# A nanobody against TsaE: review of the interface

The surface of TsaE that this nanobody covers combines an acidic helical stretch, strands bearing aromatic and aliphatic side chains, and several loops. The target is the tRNA threonylcarbamoyladenosine biosynthesis protein TsaE from Desulfovibrionaceae. Every structure here, and every gain, loss or tie, is a computational estimate rather than a measurement.

Target sequence: MKSLSVVLSDARATEELGRAMAASLSSRPGFALLLEGDLGAGKTTLVRGLVGALPGAHAAEVASPSFTICNLYPTEPAIAHYDLYRLEGQAPGDDLLDDLETVDTLVIVEWAQYLVGPGRPEERVECLLSSREKGRKAVFRAQGQKAEGFLDSLARKLVAMSVPFQSPTGDDT

Starting nanobody (VHH): QLQLVESGGGLVQAGGSMRLSCAASRNFKISSTGWHRQAPGKQRELVAKIMGRRALYADSVKGRFTISRDNTKNTVYLQMNSLKVEDTAVYYCAAALKRDNTEYWGQGTQVTVSS

Computed backbone of the complex, before any changes:
């Protein structure tokens, strides 16, 4: 599955989507989660729902990290949580580039629109959070086999939770 | 193949200290390495991990445990201070290779903390 979209009525729905994403992760994710959207679009709320649903999350204080600080969460998988808001076109630091190459850590990047061109990993899930006519909308796009497998698992979890979603067919005419 | 051998476990009184070692075979580029533990009847949990130049700790061990690496010996250490009875577990060394998707585990070493 290469794309999936979900309509979110409020912050609780955003956290529930995060919980569904956590339930869809393996211990070796092999992809980066790239979050895009404006201030207040729900990026950190989504991360809070995801992190809070993983083993080891007990005292994880999910907040948007500063430009120079990555928040590390001792979950399974472990999470490296970056926020690029303060980058504003500067190159990402060596720690981010190194972390994007790991397979046993989920790298989550807020404000990922500042990762341009070759800075984007080959295995990635892009999630655009936006306010639209009927609340908020999360649009996921997968690049790479591991990322696509994650969206397949997420879709199955959303069905099991009776959460409506849209997934364009793989039929490109 | 990567082989991991843990050593340094045993019996220690509460409040005491202990150092675990994990020796690895050479010639692998390791993306992360760390320690997990499993207490009787519980799931295996992360204790500490080195990711590049950074260390990550479970909240239950922050401030008491220190992970470090000696690349000249291909060895990762876990210094455990202010030990509690709740720290009693089998401790496992684990390593993930860069871009290989392979995770390797040691056989485990018992740590027993007596009151």
């Amino acid at each position: 599955m290469k794309s999936l979209s979900v309509v979110l009525s409020d912050a609780r729905a955003t956290e529930e989507l995060g919980r569904a994403m956590a339930a869809s992760l393996s211990s070796r994710p092999g992809f980066a989660l790239l979050l895009e959207g404006d201030l207040g679009a729900g990026k950190t709320t989504l991360v809070r729902g995801l992190v809070g649903a993983l083993p080891g999350a007990h005292a994880a204080e999910v907040a948007s990290p500063s430009f120079t600080i990555c928040n590390l969460y001792p979950t399974e998988p472990a999470i490296a949580h970056y926020d690029l808001y303060r980058l504003e076109g500067q190159a990402p630091g060596d720690d981010l580039l190194d972390d994007l190459e790991t397979v046993d850590t989920l790298v989550i990047v807020e404000w990922a629109q500042y990762l341009v061109g070759p800075g984007r990993p080959e295995e990635r899930v892009e999630c655009l959070l936006s306010s639209r006519e009927k609340g908020r909308k999360a649009v996921f796009r997968a690049q790479g086999q591991k990322a696509e497998g994650f969206l397949d698992s997420l879709a199955r979890k959303l069905v099991a939770m009776s959460v409506p979603f849209q997934s364009p067919t793989g039929d490109d005419t | 193949q990567l082989q991991l051998v843990e050593s340094g476990g045993g019996l220690v009184q509460a409040g005491g200290s202990m150092r675990l070692s994990c020796a690895a075979s050479r010639n692998f580029k390791i993306s992360s390495t760390g320690w997990h533990r499993q207490a009787p009847g519980k799931q295996r949990e992360l204790v500490a991990k080195i990711m590049g130049r950074r260390a990550l700790y479970a909240d239950s061990v922050k401030g008491r445990f220190t992970i470090s690496r000696d690349n000249t010996k291909n060895t990762v250490y876990l210094q455990m201070n202010s030990l509690k009875v709740e720290d009693t577990a089998v401790y496992y060394c684990a390593a993930a290779l860069k871009r290989d998707n392979t995770e390797y585990w040691g056989q485990g070493t018992q740590v027993t903390v007596s009151s």

Residues are numbered sequentially along each chain, not by an antibody scheme. Each round makes one swap in the binder, starting from the best design so far, and is compared with that design.

## CDR1 and the target loop around T102

Round 1 makes the swap S31Q in CDR1. The model cannot place the starting design reliably, so the serine has no assignable partner. The variant ranks far higher and becomes the best design so far. Q31 rests against target T102, and its longer polar side chain probably reaches across this surface better than serine can.

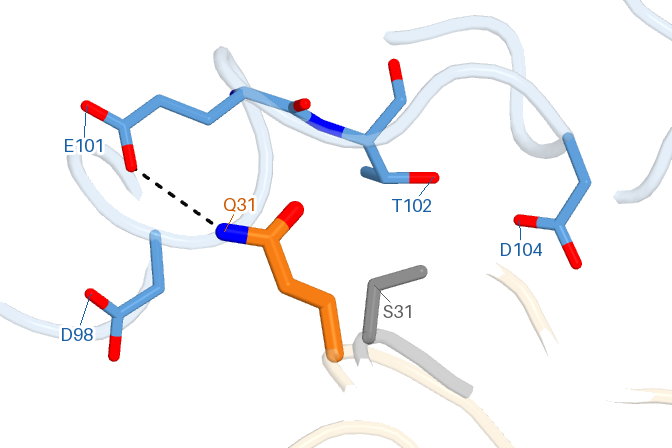
S31Q is shown with target D98, E101, T102 and D104, with the old side chain gray, the new one orange and target residues blue. In every panel, a dashed line is a polar contact in that particular model; the description keeps to bonds found in a majority of the models.

## CDR2 and CDR3 along the acidic helix and its surroundings

Round 2 tries R99M in CDR3, where the arginine only grazes target E101 and V103. By the model, this design is less likely to bind, and R99 stays. Methionine finds no lasting partner, although binder L56 gains contact with target Y73. A hydrophobic side chain may be a poor match for this acidic edge.

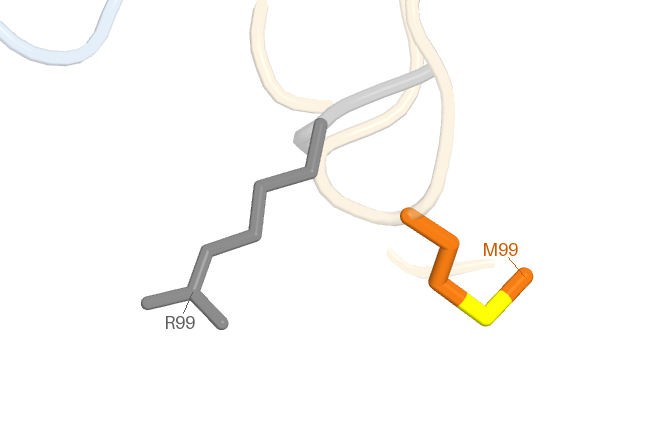
R99M is shown with the old binder laid onto the new pose and no target residue near enough to draw.

In round 3, R54G replaces a CDR2 arginine that hydrogen-bonds to target Y82, lies against D95 and forms salt bridges with D95 and D99. The design ranks far lower and is set aside. It has no reliable docked arrangement, plausibly because glycine supplies neither the charge nor the reach to join the target's helix and strand.

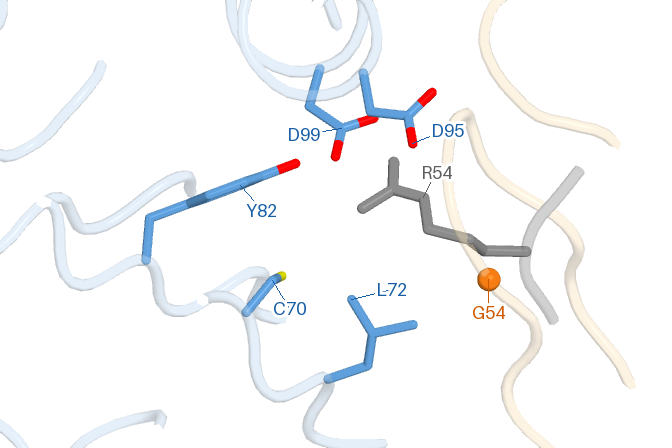
R54G is shown with target C70, L72, Y82, D95 and D99.

Round 4 tests R99N, again replacing the arginine that brushes target E101 and V103. The ranking is essentially unchanged, and R99 is retained. The backbone of N99 hydrogen-bonds to that of target E101. Taken with the methionine result, this suggests that polarity matters more here than positive charge, at least in this design.

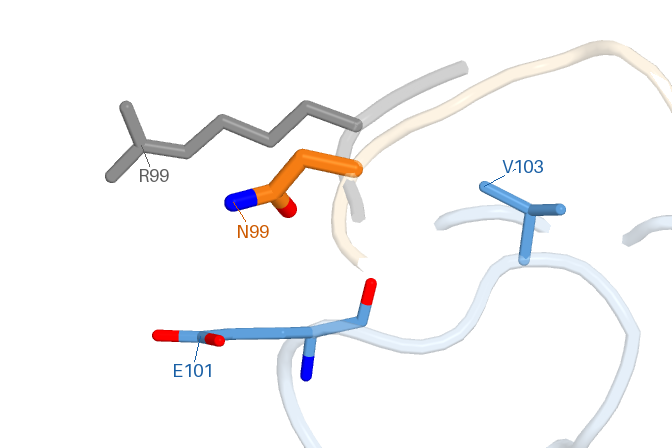
R99N appears beside target E101 and V103.

Y57F, in round 5, removes the hydroxyl from a CDR2 tyrosine in marginal contact with target P74. The two designs rank about level, so tyrosine stays. Phenylalanine touches P74 just as lightly, while binder Q31 gains a hydrogen bond to the backbone of target D98. The hydroxyl appears to contribute little.

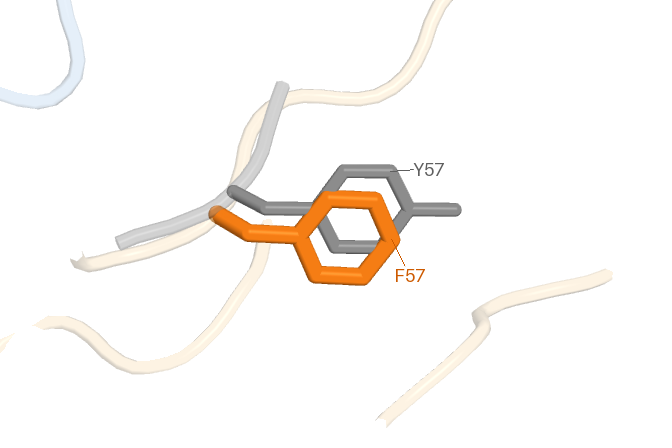
Y57F is shown with no target residue close enough to draw.

Round 6 brings A96W to CDR3, where alanine sits against target D104. The variant ranks lower and is dropped. Tryptophan contacts target R28, V103 and D104 and hydrogen-bonds to D104, and binder L56 meets target Y73. However, binder N101 loses its hydrogen bond to target K146, and binder E103 no longer lies against target R28. The bulky ring may win its contacts at its neighbours' expense.

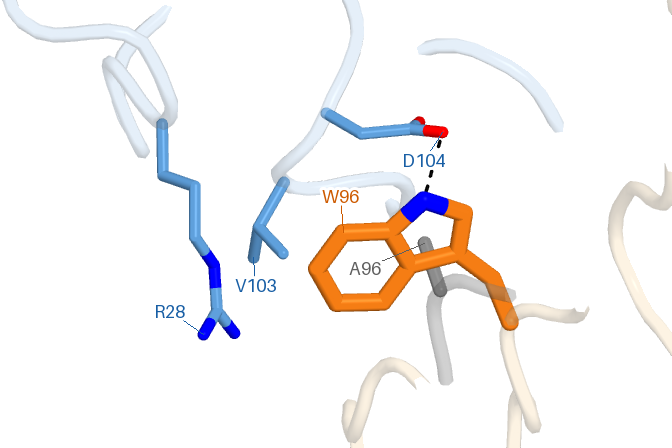
A96W is shown among target R28, V103 and D104.

Round 7 tries A96G, removing the methyl group that meets target D104. The model rates binding as less likely, so alanine remains. Glycine keeps only a faint contact with D104. With both a larger and a smaller residue disfavored, alanine seems to fit the available space, and it may also steady the loop.

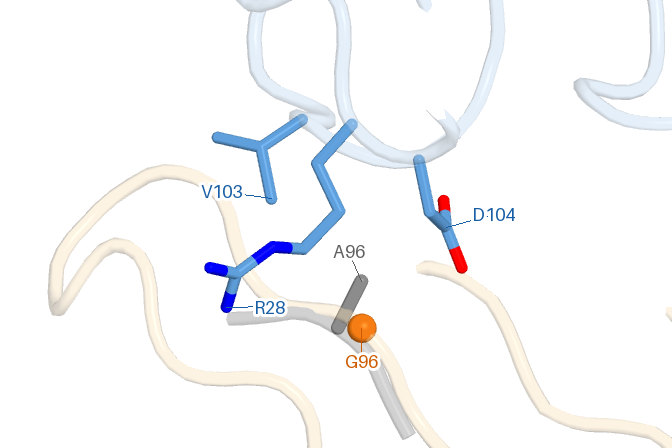
A96G is shown among target R28, V103 and D104.

In round 8, M51G removes a CDR2 side chain that leans on target T105. This design ranks far lower, and M51 is kept. The model no longer settles on a placement for the binder. Lost nonpolar packing is a likely cause, though a more flexible CDR2 could also contribute.

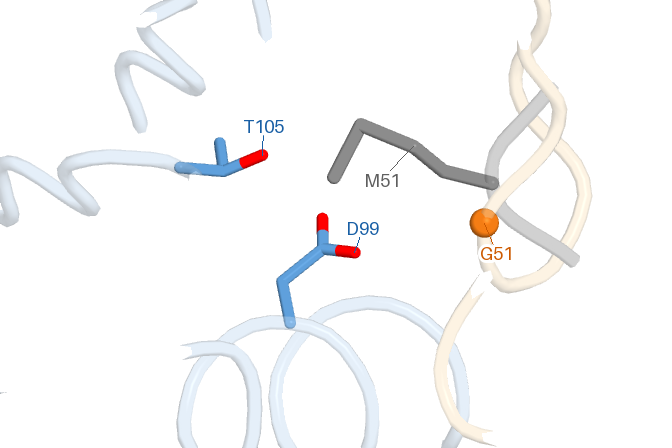
M51G appears with target D99 and T105.

## CDR1 and CDR3 at the margins of the contact

Round 9 makes the swap T33I at a CDR1 position with no persistent target contact. It ranks higher and is carried forward alongside S31Q. Isoleucine has no steady partner either, but binder L56 now meets target Y73, and binder R99 forms a salt bridge with target E101. Direct contacts do not explain the gain; an effect on packing within the nanobody is possible.

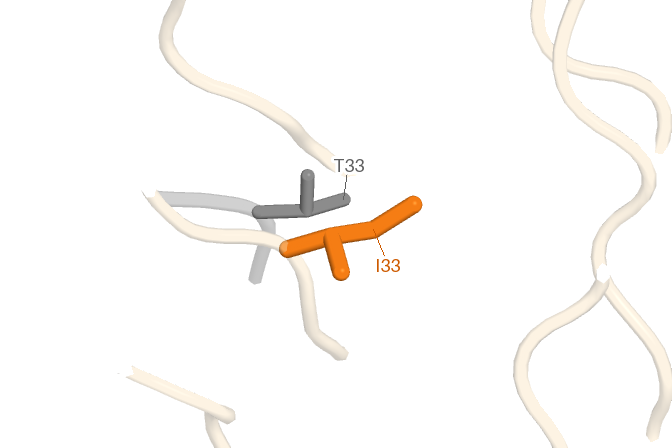
T33I is shown with no target residue within drawing distance.

Round 10 tests D100T in CDR3, where the aspartate makes a backbone hydrogen bond to target R28. By the model, the variant is more likely to bind, and it becomes the best design so far. T100 only skims target E101 and V103. Binder K98 moves its packing and salt bridge from target E101 to target D98, which binder Q31 now also touches. Removing a negative charge near an acidic surface may let the loop settle more favorably.

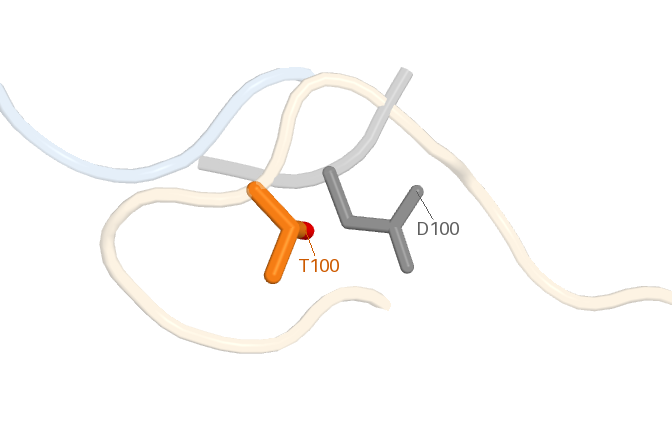
D100T is shown with no target residue near enough to include.

## CDR1 facing target D98, T102 and D104

Round 11 applies Q31S, restoring the starting residue where glutamine now lies against target D98 and T102. The design ranks far lower, and Q31 stays. Serine touches and hydrogen-bonds to T102 but does not contact D98, and binder R99 loses its backbone hydrogen bond with target E101. The new bond apparently cannot make up for the shorter reach.

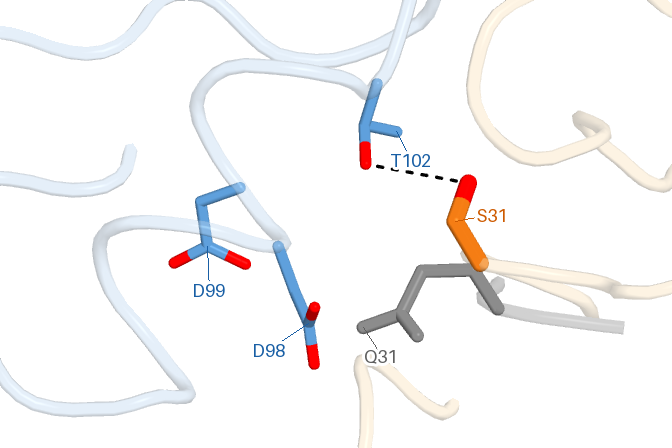
Q31S is shown with target D98, D99 and T102.

Round 12 puts Q31Y in place of the same glutamine, with its contacts to target D98 and T102. Predicted binding becomes far less likely, and the swap is discarded. No dependable pose emerges. Length alone is evidently not enough, and a rigid ring may not fit where a flexible amide does.

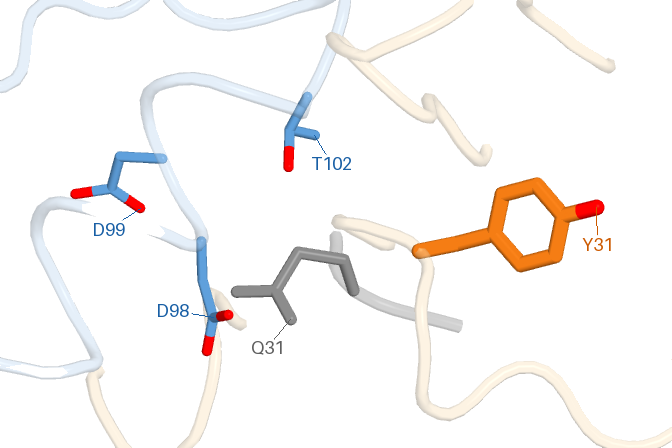
The Q31Y variant is laid onto the earlier design's pose, with target D98, D99 and T102.

In round 13, S32F replaces the neighbouring serine, which hydrogen-bonds to target D104. The variant ranks far below the best design so far, which keeps S32. The model cannot dock it with confidence. Phenylalanine removes the hydroxyl and puts nonpolar bulk beside a carboxylate, and either change could account for the drop.

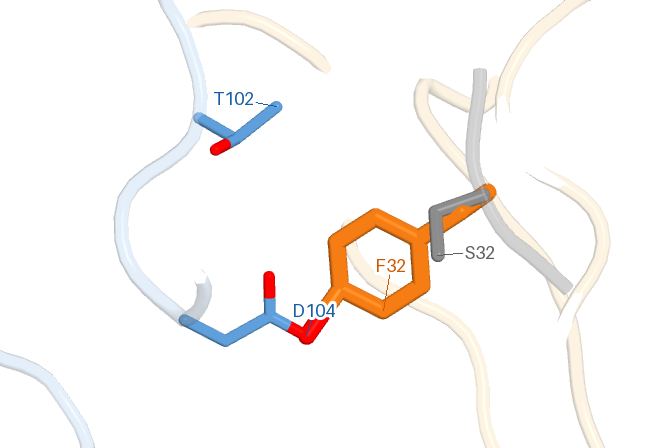
S32F appears beside target T102 and D104.

## CDR2 over the target's strands

Round 14 tries R54Y. At this stage the arginine lies against target L72 and D95, hydrogen-bonds to Y82 and forms salt bridges with D95 and D99. With tyrosine the design ranks far lower, so R54 remains. As with glycine, the binder has no reliable placement. Tyrosine is large and can hydrogen-bond, which points to arginine's charge and shape as the likely requirements.

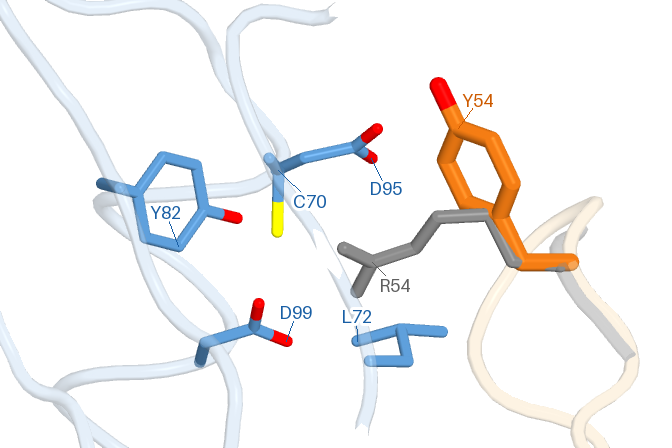
The R54Y variant is laid onto the earlier design's pose, with target C70, L72, Y82, D95 and D99.

Y57S, in round 15, removes the ring from the residue that brushes target P74. The ranking hardly moves, and Y57 is retained. Serine keeps the same slight contact. Together with Y57F, this suggests that the interface depends little on this side chain.

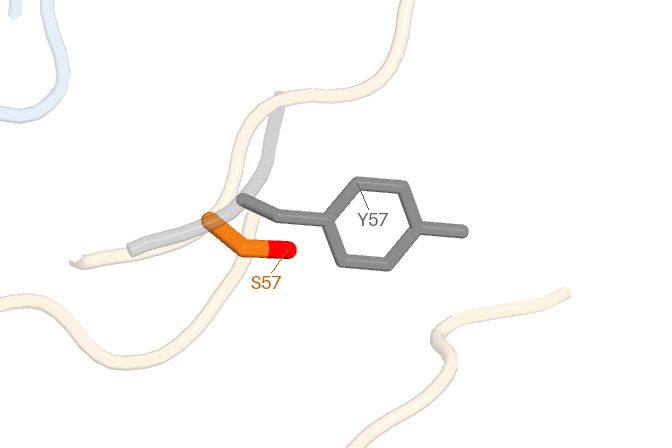
Y57S is shown with no target residue close enough to draw.

## The interface as a whole

The best design overall is S31Q+T33I+D100T. It ranks far higher than the start, and its interface is predicted with confidence.

Final sequence: QLQLVESGGGLVQAGGSMRLSCAASRNFKIQSIGWHRQAPGKQRELVAKIMGRRALYADSVKGRFTISRDNTKNTVYLQMNSLKVEDTAVYYCAAALKRTNTEYWGQGTQVTVSS

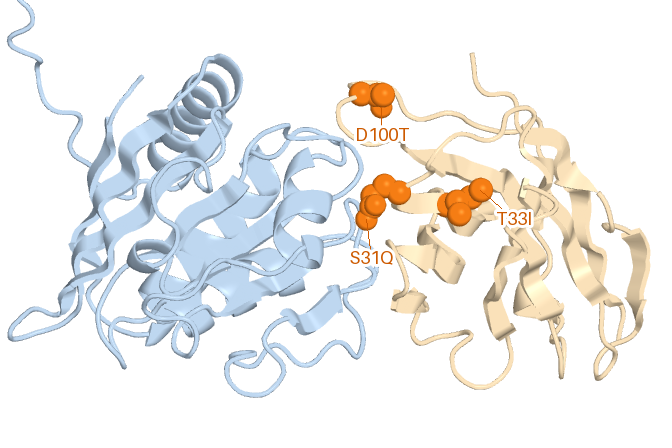
The final complex is shown with the target pale blue, the binder pale orange and the side chains that differ from the start as orange spheres.

The predictions favor a binder anchored through CDR1 and CDR2. In CDR2, that means arginine at 54 to pair with target D95 and D99 and reach Y82, and methionine's nonpolar bulk at 51 against target L72 and T105. In CDR1, they favor glutamine at 31 across target D98 and T102, and a small hydrogen-bonding serine at 32 for target D104. Isoleucine at 33 helps, apparently indirectly.

In CDR3, the model prefers alanine at 96, a polar residue at 99 and threonine over aspartate at 100. Other modelled contacts remain untested by swaps, including salt bridges from binder K49, K98 and E103 to target D104, D98 and R28 respectively. Binder L56 covers target L72, Y73 and P74, but its Y73 contact appears in both higher- and lower-ranked variants and is a poor guide alone.

Binder position 57 tolerates both alternatives tried. The changes to avoid, by these predictions, are aromatic residues at binder positions 31, 32, 54 and 96, glycine at 51, 54 and 96, serine at 31 and methionine at 99.